Biochemist: Which surface does this nanobody cover on its target, the ribonuclease P protein component from a Flavobacteriales bacterium?

Target: MFSFHKQERLNNKKRINKLFRSGKFFSQEPFQIYWLETKQEKNIIELLVSVPKKNIKFAVNRNIIKRMVKEAYRLNKKALQEQVNREKKSFSVAIIYMNNKIPSYLYVEKKIKLILERFTTII

Starting nanobody: QVQLQESGGGLVQAGGSLRLSCKASGIILSLYENTWYRQAPGKERELVALITTKGDAGTVDSVKGRFTISRDNVQNTVYLEMNNLKPEDTAVYYCNAYNDALDENYWGQGTQVTVSS

Folding the sequences together gives this model.
């Protein structure tokens, strides 16, 4: 079973601030993606999933969307993780939900697959 | 040892109702985000309903108004009340307890729900 381990979570405030200040970005509706190559001893992607309160008012609904994104990522990350490990690179990545409605899981997974495929071509 | 045990599944006619239960041992469910997932044959597992540690409950749009998640903290049990069931609700339903801060993620073994037309 695929997992989303603690070391894959981007929760370091300094690295988060640098990502948003200095990172590259692209859009894949309904998401905005920021990313930045980092220098870490681990060959890993640290992921932040953000669902802004201004877009989704209630916390339970934000958590539903976050869980959908995390699950889609968990199930589809293998090829990207293998590439990052082979190339001995590390990244900070943020996936930000920009819509004001709760999406279906199928829609989320379709878009997450596209994001991950695009990421493998640009890194 | 942590265990999540689902029950309450079965065969029901379209339009009918079922109540799923997930009883936990080895953890206190209210310290976890509790969810119900389902997996239909040939499909990937999908989130259906979530209740927060504070007790705020929500569902995905496809079951909104038909499914309700709740938690009984005394019985250490989370429920999924399913009404107006449709054949597309046929799936194995899994209970999940998740705590991000503790890096803990527990799954039950699942209970089969089959909705006949």
């Amino acid at each position: 079973m695929f997992s989303f381990h603690k070391q894959e979570r981007l929760n370091n405030k300094k690295r988060i601030n640098k990502l948003f200040r200095s990172g590259k970005f692209f859009s894949q509706e309904p998401f905005q993606i920021y990313w930045l190559e980092t220098k870490q001893e681990k060959n890993i992607i640290e992921l932040l999933v953000s669902v802004p309160k201004k877009n989704i008012k209630f916390a339970v609904n934000r958590n539903i969307i976050k869980r959908m994104v995390k699950e889609a990522y968990r199930l589809n990350k293998k090829a990207l993780q293998e590439q990052v490990n082979r190339e001995k690179k590390s990244f900070s990545v943020a996936i930000i939900y920009m819509n004001n409605k709760i999406p279906s899981y199928l829609y989320v997974e379709k878009k997450i697959k596209l994001i991950l495929e695009r990421f493998t071509t640009i890194i | 040892q942590v265990q999540l045990q689902e029950s309450g599944g079965g065969l029901v006619q379209a339009g009918g109702s079922l109540r799923l239960s997930c009883k936990a041992s080895g953890i206190i469910l209210s310290l976890y985000e509790n969810t119900w997932y389902r997996q239909a044959p040939g499909k990937e597992r999908e989130l259906v309903a979530l209740i927060t540690t504070k007790g705020d409950a929500g569902t995905v749009d496809s079951v909104k108004g038909r499914f309700t998640i709740s938690r009984d903290n005394v019985q250490n049990t989370v429920y999924l009340e399913m009404n107006n069931l449709k054949p597309e609700d046929t799936a194995v339903y899994y209970c999940n307890a998740y705590n991000d801060a503790l890096d803990e993620n527990y799954w039950g073994q699942g209970t089969q729900v089959t909705v006949s037309s």

Structural biologist: Mainly a helical face bearing target V60, N63, I64 and R67, plus R9 in a loop near the N-terminus. Numbering is sequential along each chain, with no antibody scheme. Every structure and effect on binding here comes from computation, not experiment. Each round edits the parent sequence, the best nanobody so far.

Biochemist: In your opinion, does A57G+D100E push affinity up or down?

Structural biologist: Up, by prediction, so both edits enter the parent sequence. In CDR3, E100 keeps the backbone hydrogen bond to target R9 but moves its salt bridge from R9 to target K70, plausibly through longer reach. Position 57 in CDR2 only grazes target V60 either way. Neither edit can take sole credit.

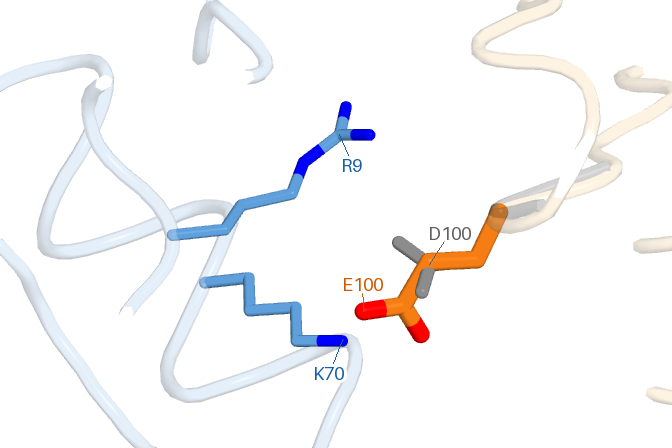
D100E beside target R9 and K70, with the old side chain gray, the new one orange and target residues blue. Only one of the repeated predictions is pictured each time, with dashes for its possible hydrogen bonds; the text follows the consensus of the predictions, so the two can differ.

Biochemist: True or false: D56S+T59P strengthens binding.

Structural biologist: False; predicted binding gets much weaker, and no reliable placement emerges. In the parent's CDR2, D56 only brushes target V60, and T59 target I64 and I102. Such light contacts explain little, though proline might distort the backbone.

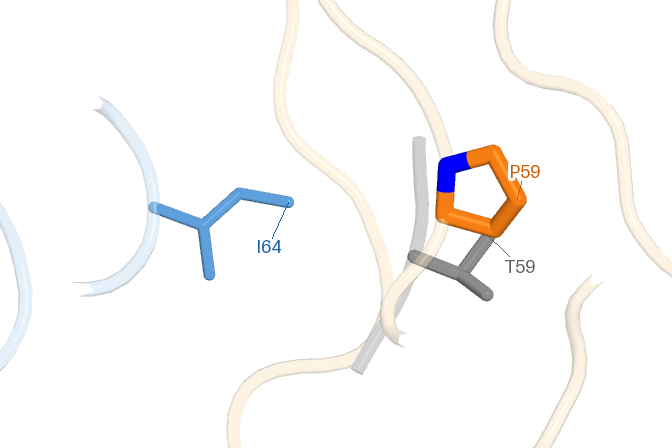
T59P beside target I64.

Biochemist: Does T52D+D103E+N105D reduce binding?

Structural biologist: No, it is predicted to increase it, and all three stay. In CDR3, E103 keeps the salt bridge to target R9 and adds hydrogen bonds to target H5 and the K6 backbone, while D105 meets target F2. Binder D61 gains a hydrogen bond to the target's I102 backbone. Those gains may outweigh position 52's looser contact with target V60 and binder E33's lost hydrogen bond to target N63.

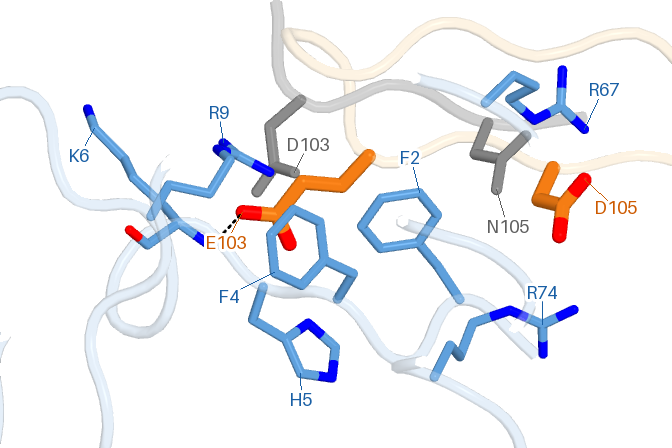
D103E+N105D among target F2, H5, K6 and R9.

Biochemist: Which way do you think N96R+Y98L+A101E moves affinity?

Structural biologist: Up, in the model, and these CDR3 edits carry forward. Position 96 trades a hydrogen bond to target R67 for a salt bridge to target E71, despite like charges from target R67 and R74. L98 still lies against target R67 but loses tyrosine's contact with target F2. Unlike the alanine, E101 engages the target, bridging to R9 and hydrogen bonding through its backbone to K6. Binder E100 adds a salt bridge to target R67, while E103 loses its bonds to target H5 and R9.

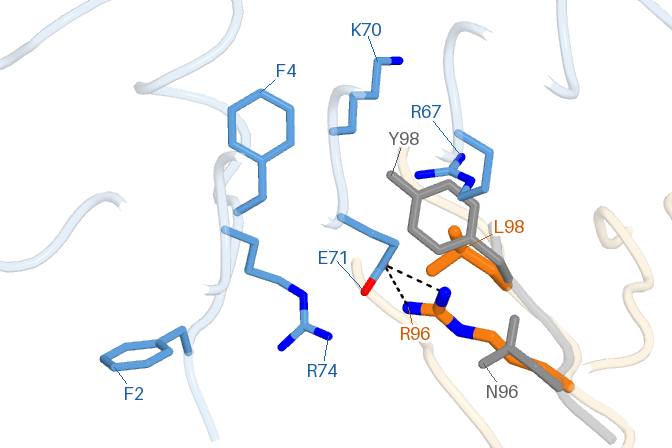
Y98L+N96R near target F2, R67, E71 and R74.

Biochemist: True or false: G58L+L98W tightens binding.

Structural biologist: False; computed binding falls sharply, with no trustworthy docking. The parent's G58 skims target V60, N61 and I64, and its L98 rests on target R67. Either larger side chain could crowd the interface.

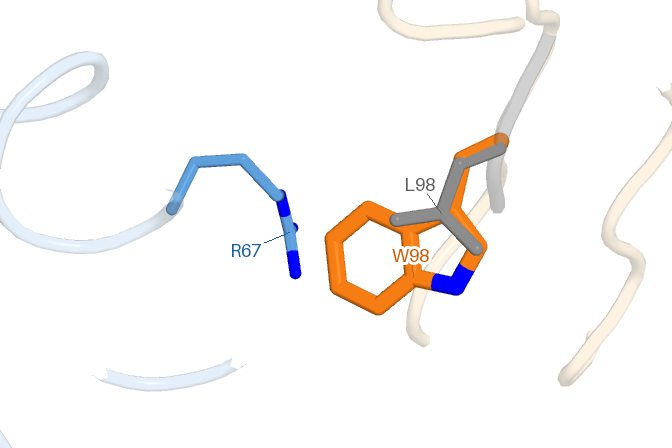
L98W beside target R67, with the variant overlaid on the parent's pose.

Biochemist: Does G58A alone reduce binding?

Structural biologist: No, predicted binding increases, and A58 joins the parent sequence. The added methyl settles against target V60 and I64, probably filling a small hydrophobic gap. Binder Y37, L47 and D56 gain contact with target E71, I64 and V60 respectively, though D61 lets go of target I102.

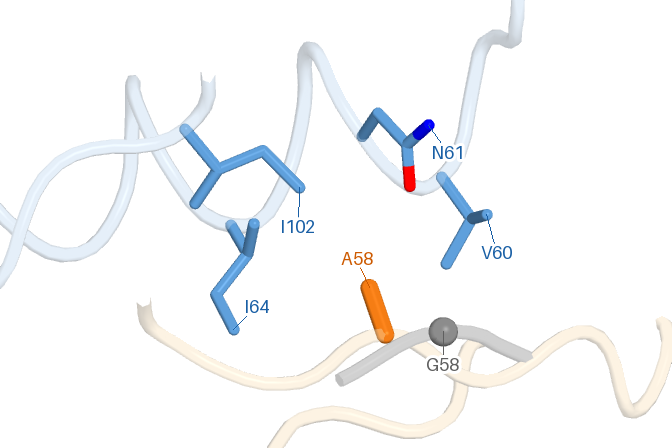
G58A near target V60, N61, I64 and I102.

Biochemist: Would you expect L98Y to raise or lower affinity?

Structural biologist: The prediction is lower, so leucine stays. Both side chains lie against target R67, and binder E100 even gains a salt bridge to target R9. The contacts don't explain the loss; perhaps a ring fits this parent less well.

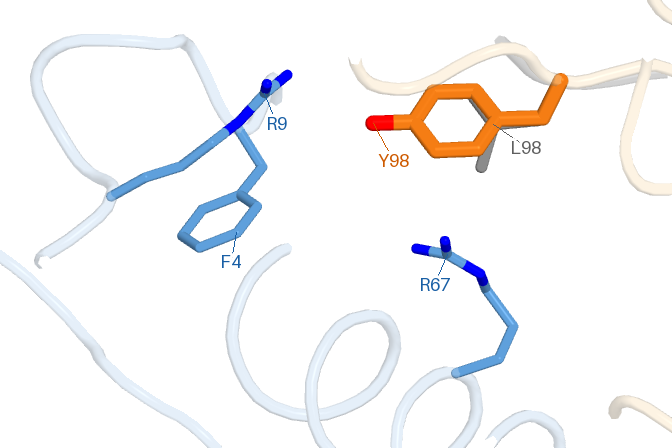
L98Y near target F4, R9 and R67.

Biochemist: True or false: N34T strengthens binding.

Structural biologist: False; modelled binding is essentially unchanged, and the parent sequence stands. Neither side chain at this CDR1 position keeps steady contact with the target.

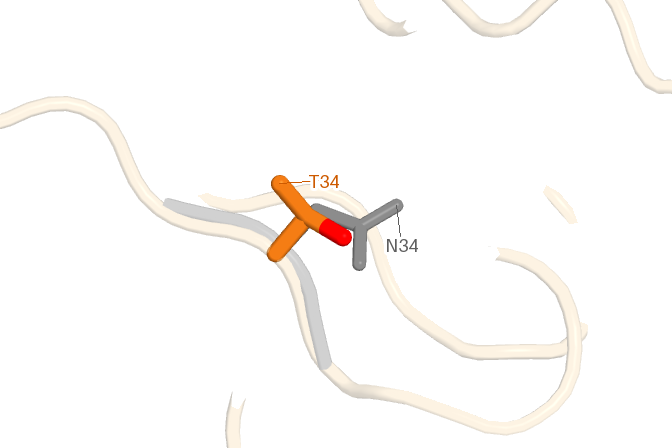
N34T, with no target residue close enough to draw.

Biochemist: Does I28L reduce binding?

Structural biologist: No, predicted binding holds about level, and the edit isn't kept. It swaps similar hydrophobic residues in CDR1, and neither makes lasting target contact.

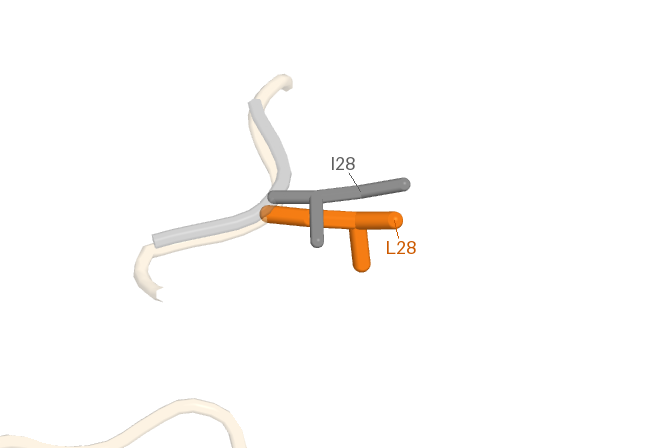
I28L, with no target residue in drawing range.

Biochemist: What is your view of D52L+D56R+R96Q: affinity up or down?

Structural biologist: Far down, by computation. L52 and R56 keep contact with target V60 and add target A59 and F58 respectively, but Q96 exchanges the salt bridge with target E71 for a hydrogen bond to target R67. The nanobody shifts, pulling its A58 and its own V60 off target I64. Losing both the charge pair and that packing may be the cost.

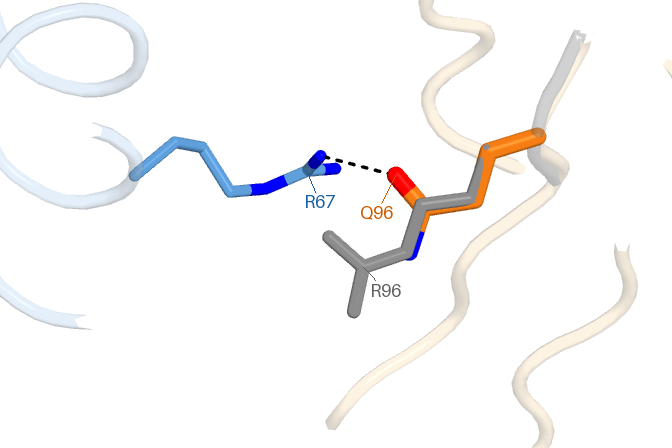
R96Q beside target R67, with the old binder overlaid on the new pose.

Biochemist: True or false: L50V+L98S+E103V improves binding.

Structural biologist: False; predicted binding is far weaker, with no dependable arrangement. In the parent, CDR2's L50 covers target N63, I64 and R67, L98 touches target R67, and E103 hydrogen bonds to the target's K6 backbone. Shorter side chains could forfeit any of these.

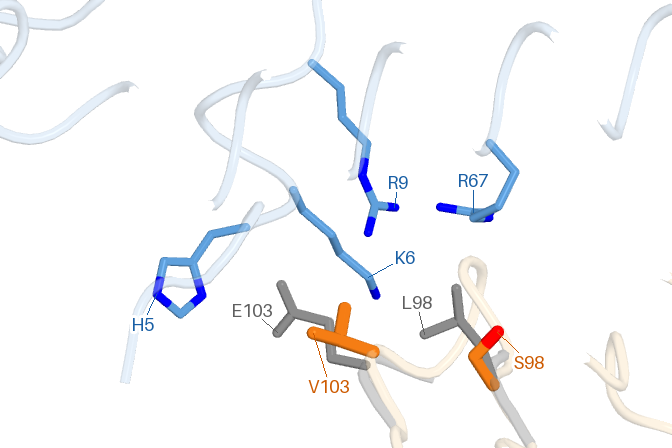
E103V+L98S near target H5, K6, R9 and R67, with the variant overlaid on the parent's pose.

Biochemist: Does G57T+R96N+E101R reduce binding?

Structural biologist: Yes, greatly, in the model, and the pose moves. T57 only grazes target V60 and N61. N96 hydrogen bonds to target R67, giving up the salt bridge to target E71. R101 loses the backbone bond to target K6, perhaps repelled by that basic stretch. The blame can't be apportioned.

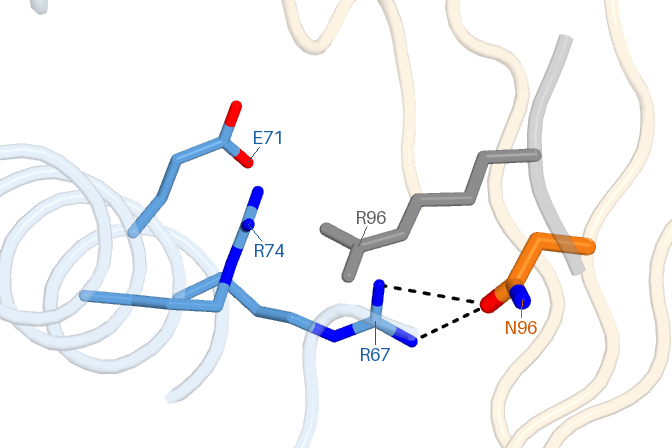
R96N near target R67, E71 and R74.

Biochemist: Do you see L50I+L98F+E103P pushing affinity up or down?

Structural biologist: Steeply down, as predicted, without a credible binding mode. Isoleucine's branching might spoil L50's fit on target N63, I64 and R67, and phenylalanine puts a ring where L98 meets target R67. Proline could disrupt E103's hold on target K6.

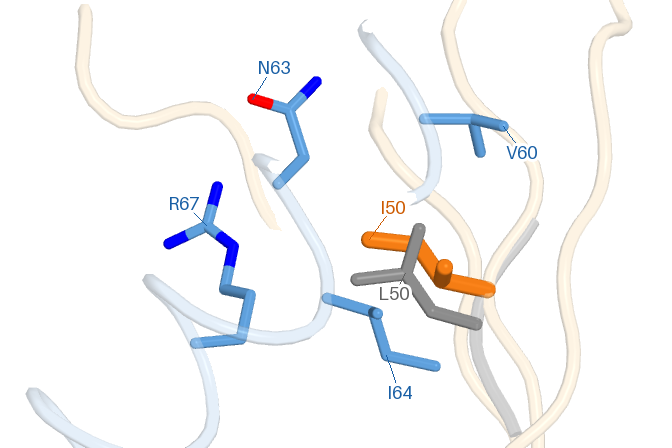
L50I near target V60, N63, I64 and R67.

Biochemist: True or false: L98F by itself strengthens binding.

Structural biologist: False; computed binding gets much weaker, although phenylalanine still contacts target R67. As with tyrosine, the contacts give no clear reason, but both results suggest this parent prefers leucine to a ring.

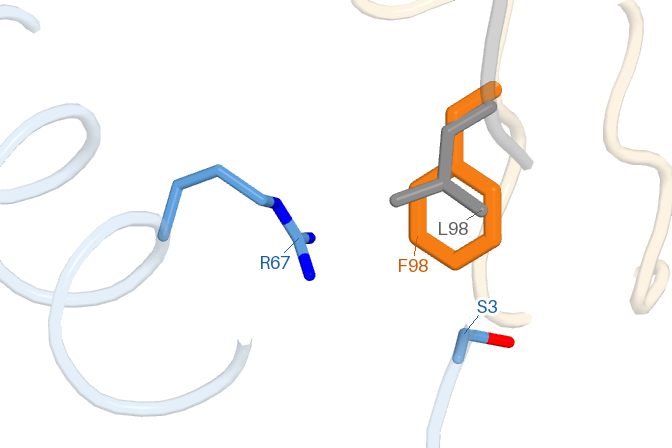
L98F near target S3 and R67.

Biochemist: Does D52F reduce binding?

Structural biologist: Yes, the predicted drop is large, and the complex becomes uncertain. The parent's D52 sits against target V60. A hydrophobic neighbor might seem to invite phenylalanine, but there may be too little room, or the lost charge may matter.

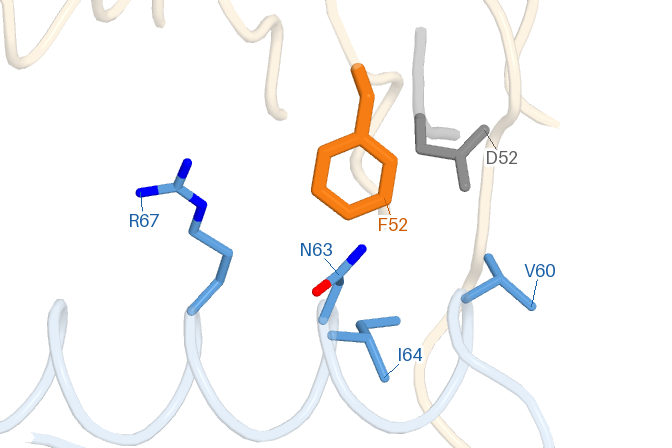
D52F near target V60, N63, I64 and R67.

Biochemist: How would you call L50W, affinity up or down?

Structural biologist: Far down in the model, which finds no convincing placement. L50 already nestles against target N63, I64 and R67, so an indole probably overfills the space.

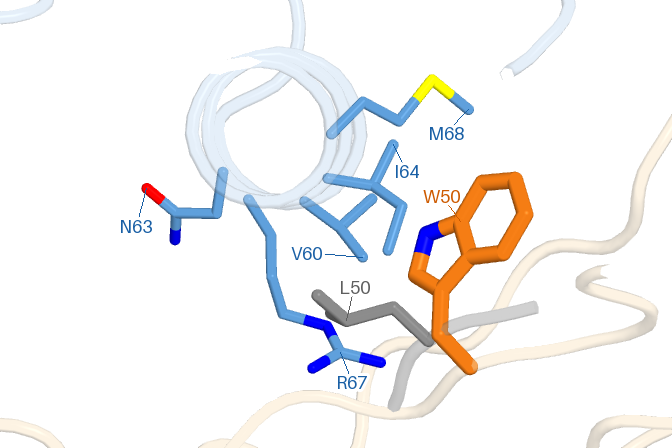
L50W near target N63, I64, R67 and M68.

Biochemist: True or false: D52W strengthens binding.

Structural biologist: False; binding is predicted to weaken greatly, with no settled pose. Like phenylalanine, tryptophan replaces a small acid beside target V60 with a bulky neutral ring, which this spot seems not to accept.

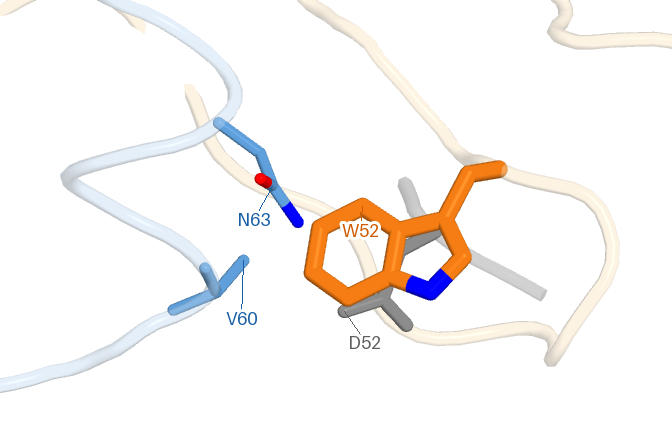
D52W beside target V60 and N63.

Biochemist: Does L98W+E100Q+E101W reduce binding?

Structural biologist: Yes, heavily by prediction, and the docking is unreliable. Glutamine lacks the charge for E100's salt bridges to target R67 and K70. The tryptophans add bulk where L98 meets target R67 and E101's backbone bonds to target K6. Any of these could contribute.

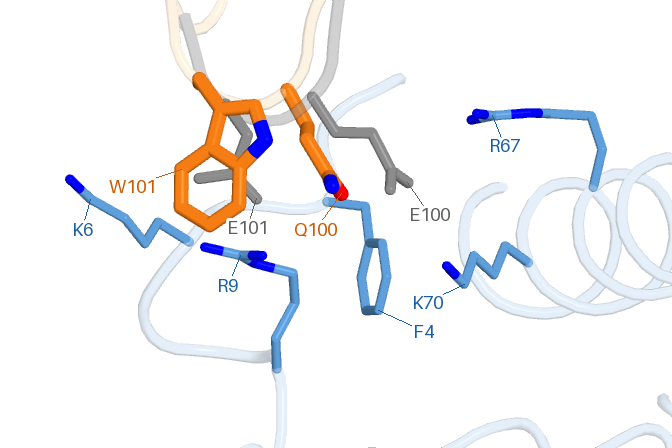
E100Q+E101W near target K6, R9, R67 and K70.

Biochemist: Which design comes out best overall?

Structural biologist: The parent sequence established by G58A, carrying T52D+A57G+G58A+N96R+Y98L+D100E+A101E+D103E+N105D. It is predicted to bind far better than the start, with a confidently modelled interface.

Final nanobody: QVQLQESGGGLVQAGGSLRLSCKASGIILSLYENTWYRQAPGKERELVALIDTKGDGATVDSVKGRFTISRDNVQNTVYLEMNNLKPEDTAVYYCRALNEELEEDYWGQGTQVTVSS

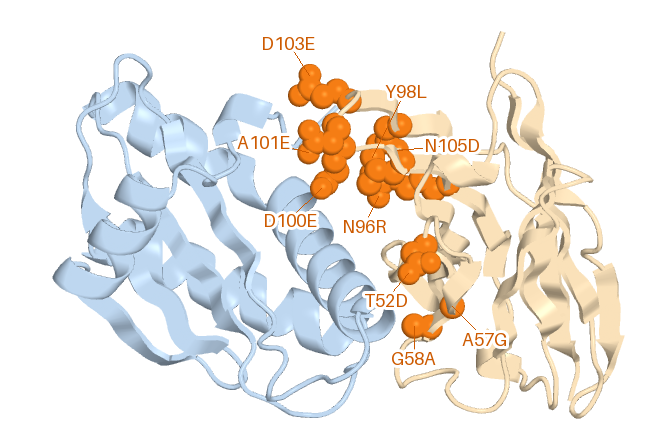
The whole final complex, target pale blue and binder pale orange, with side chains that differ from the start as orange spheres.

Biochemist: So what does this target want from a binder?

Structural biologist: The predictions favor close, modest-sized packing on the helical face: binder L47, L50, A58 and V60 around target I64, A58, D52 and D56 against target V60, and L98 on target R67. Single edits support alanine over glycine at 58 and leucine at 50 and 98.

They also favor matched charges, with binder E33 and E100 pairing with target R67, E100 with target K70, and R96 with target E71. Binder E100, E101 and E103 hold the target's K6 and R9 through hydrogen bonds involving backbone atoms. These CDR3 residues arrived in groups, so their individual worth is less certain.

The predictions argue against tryptophan at binder 50, aromatic rings at 52 and 98, and combinations that strip the charges from 96 or 100. Conservative swaps at 28 and 34, which make no steady target contact, offer no computed gain.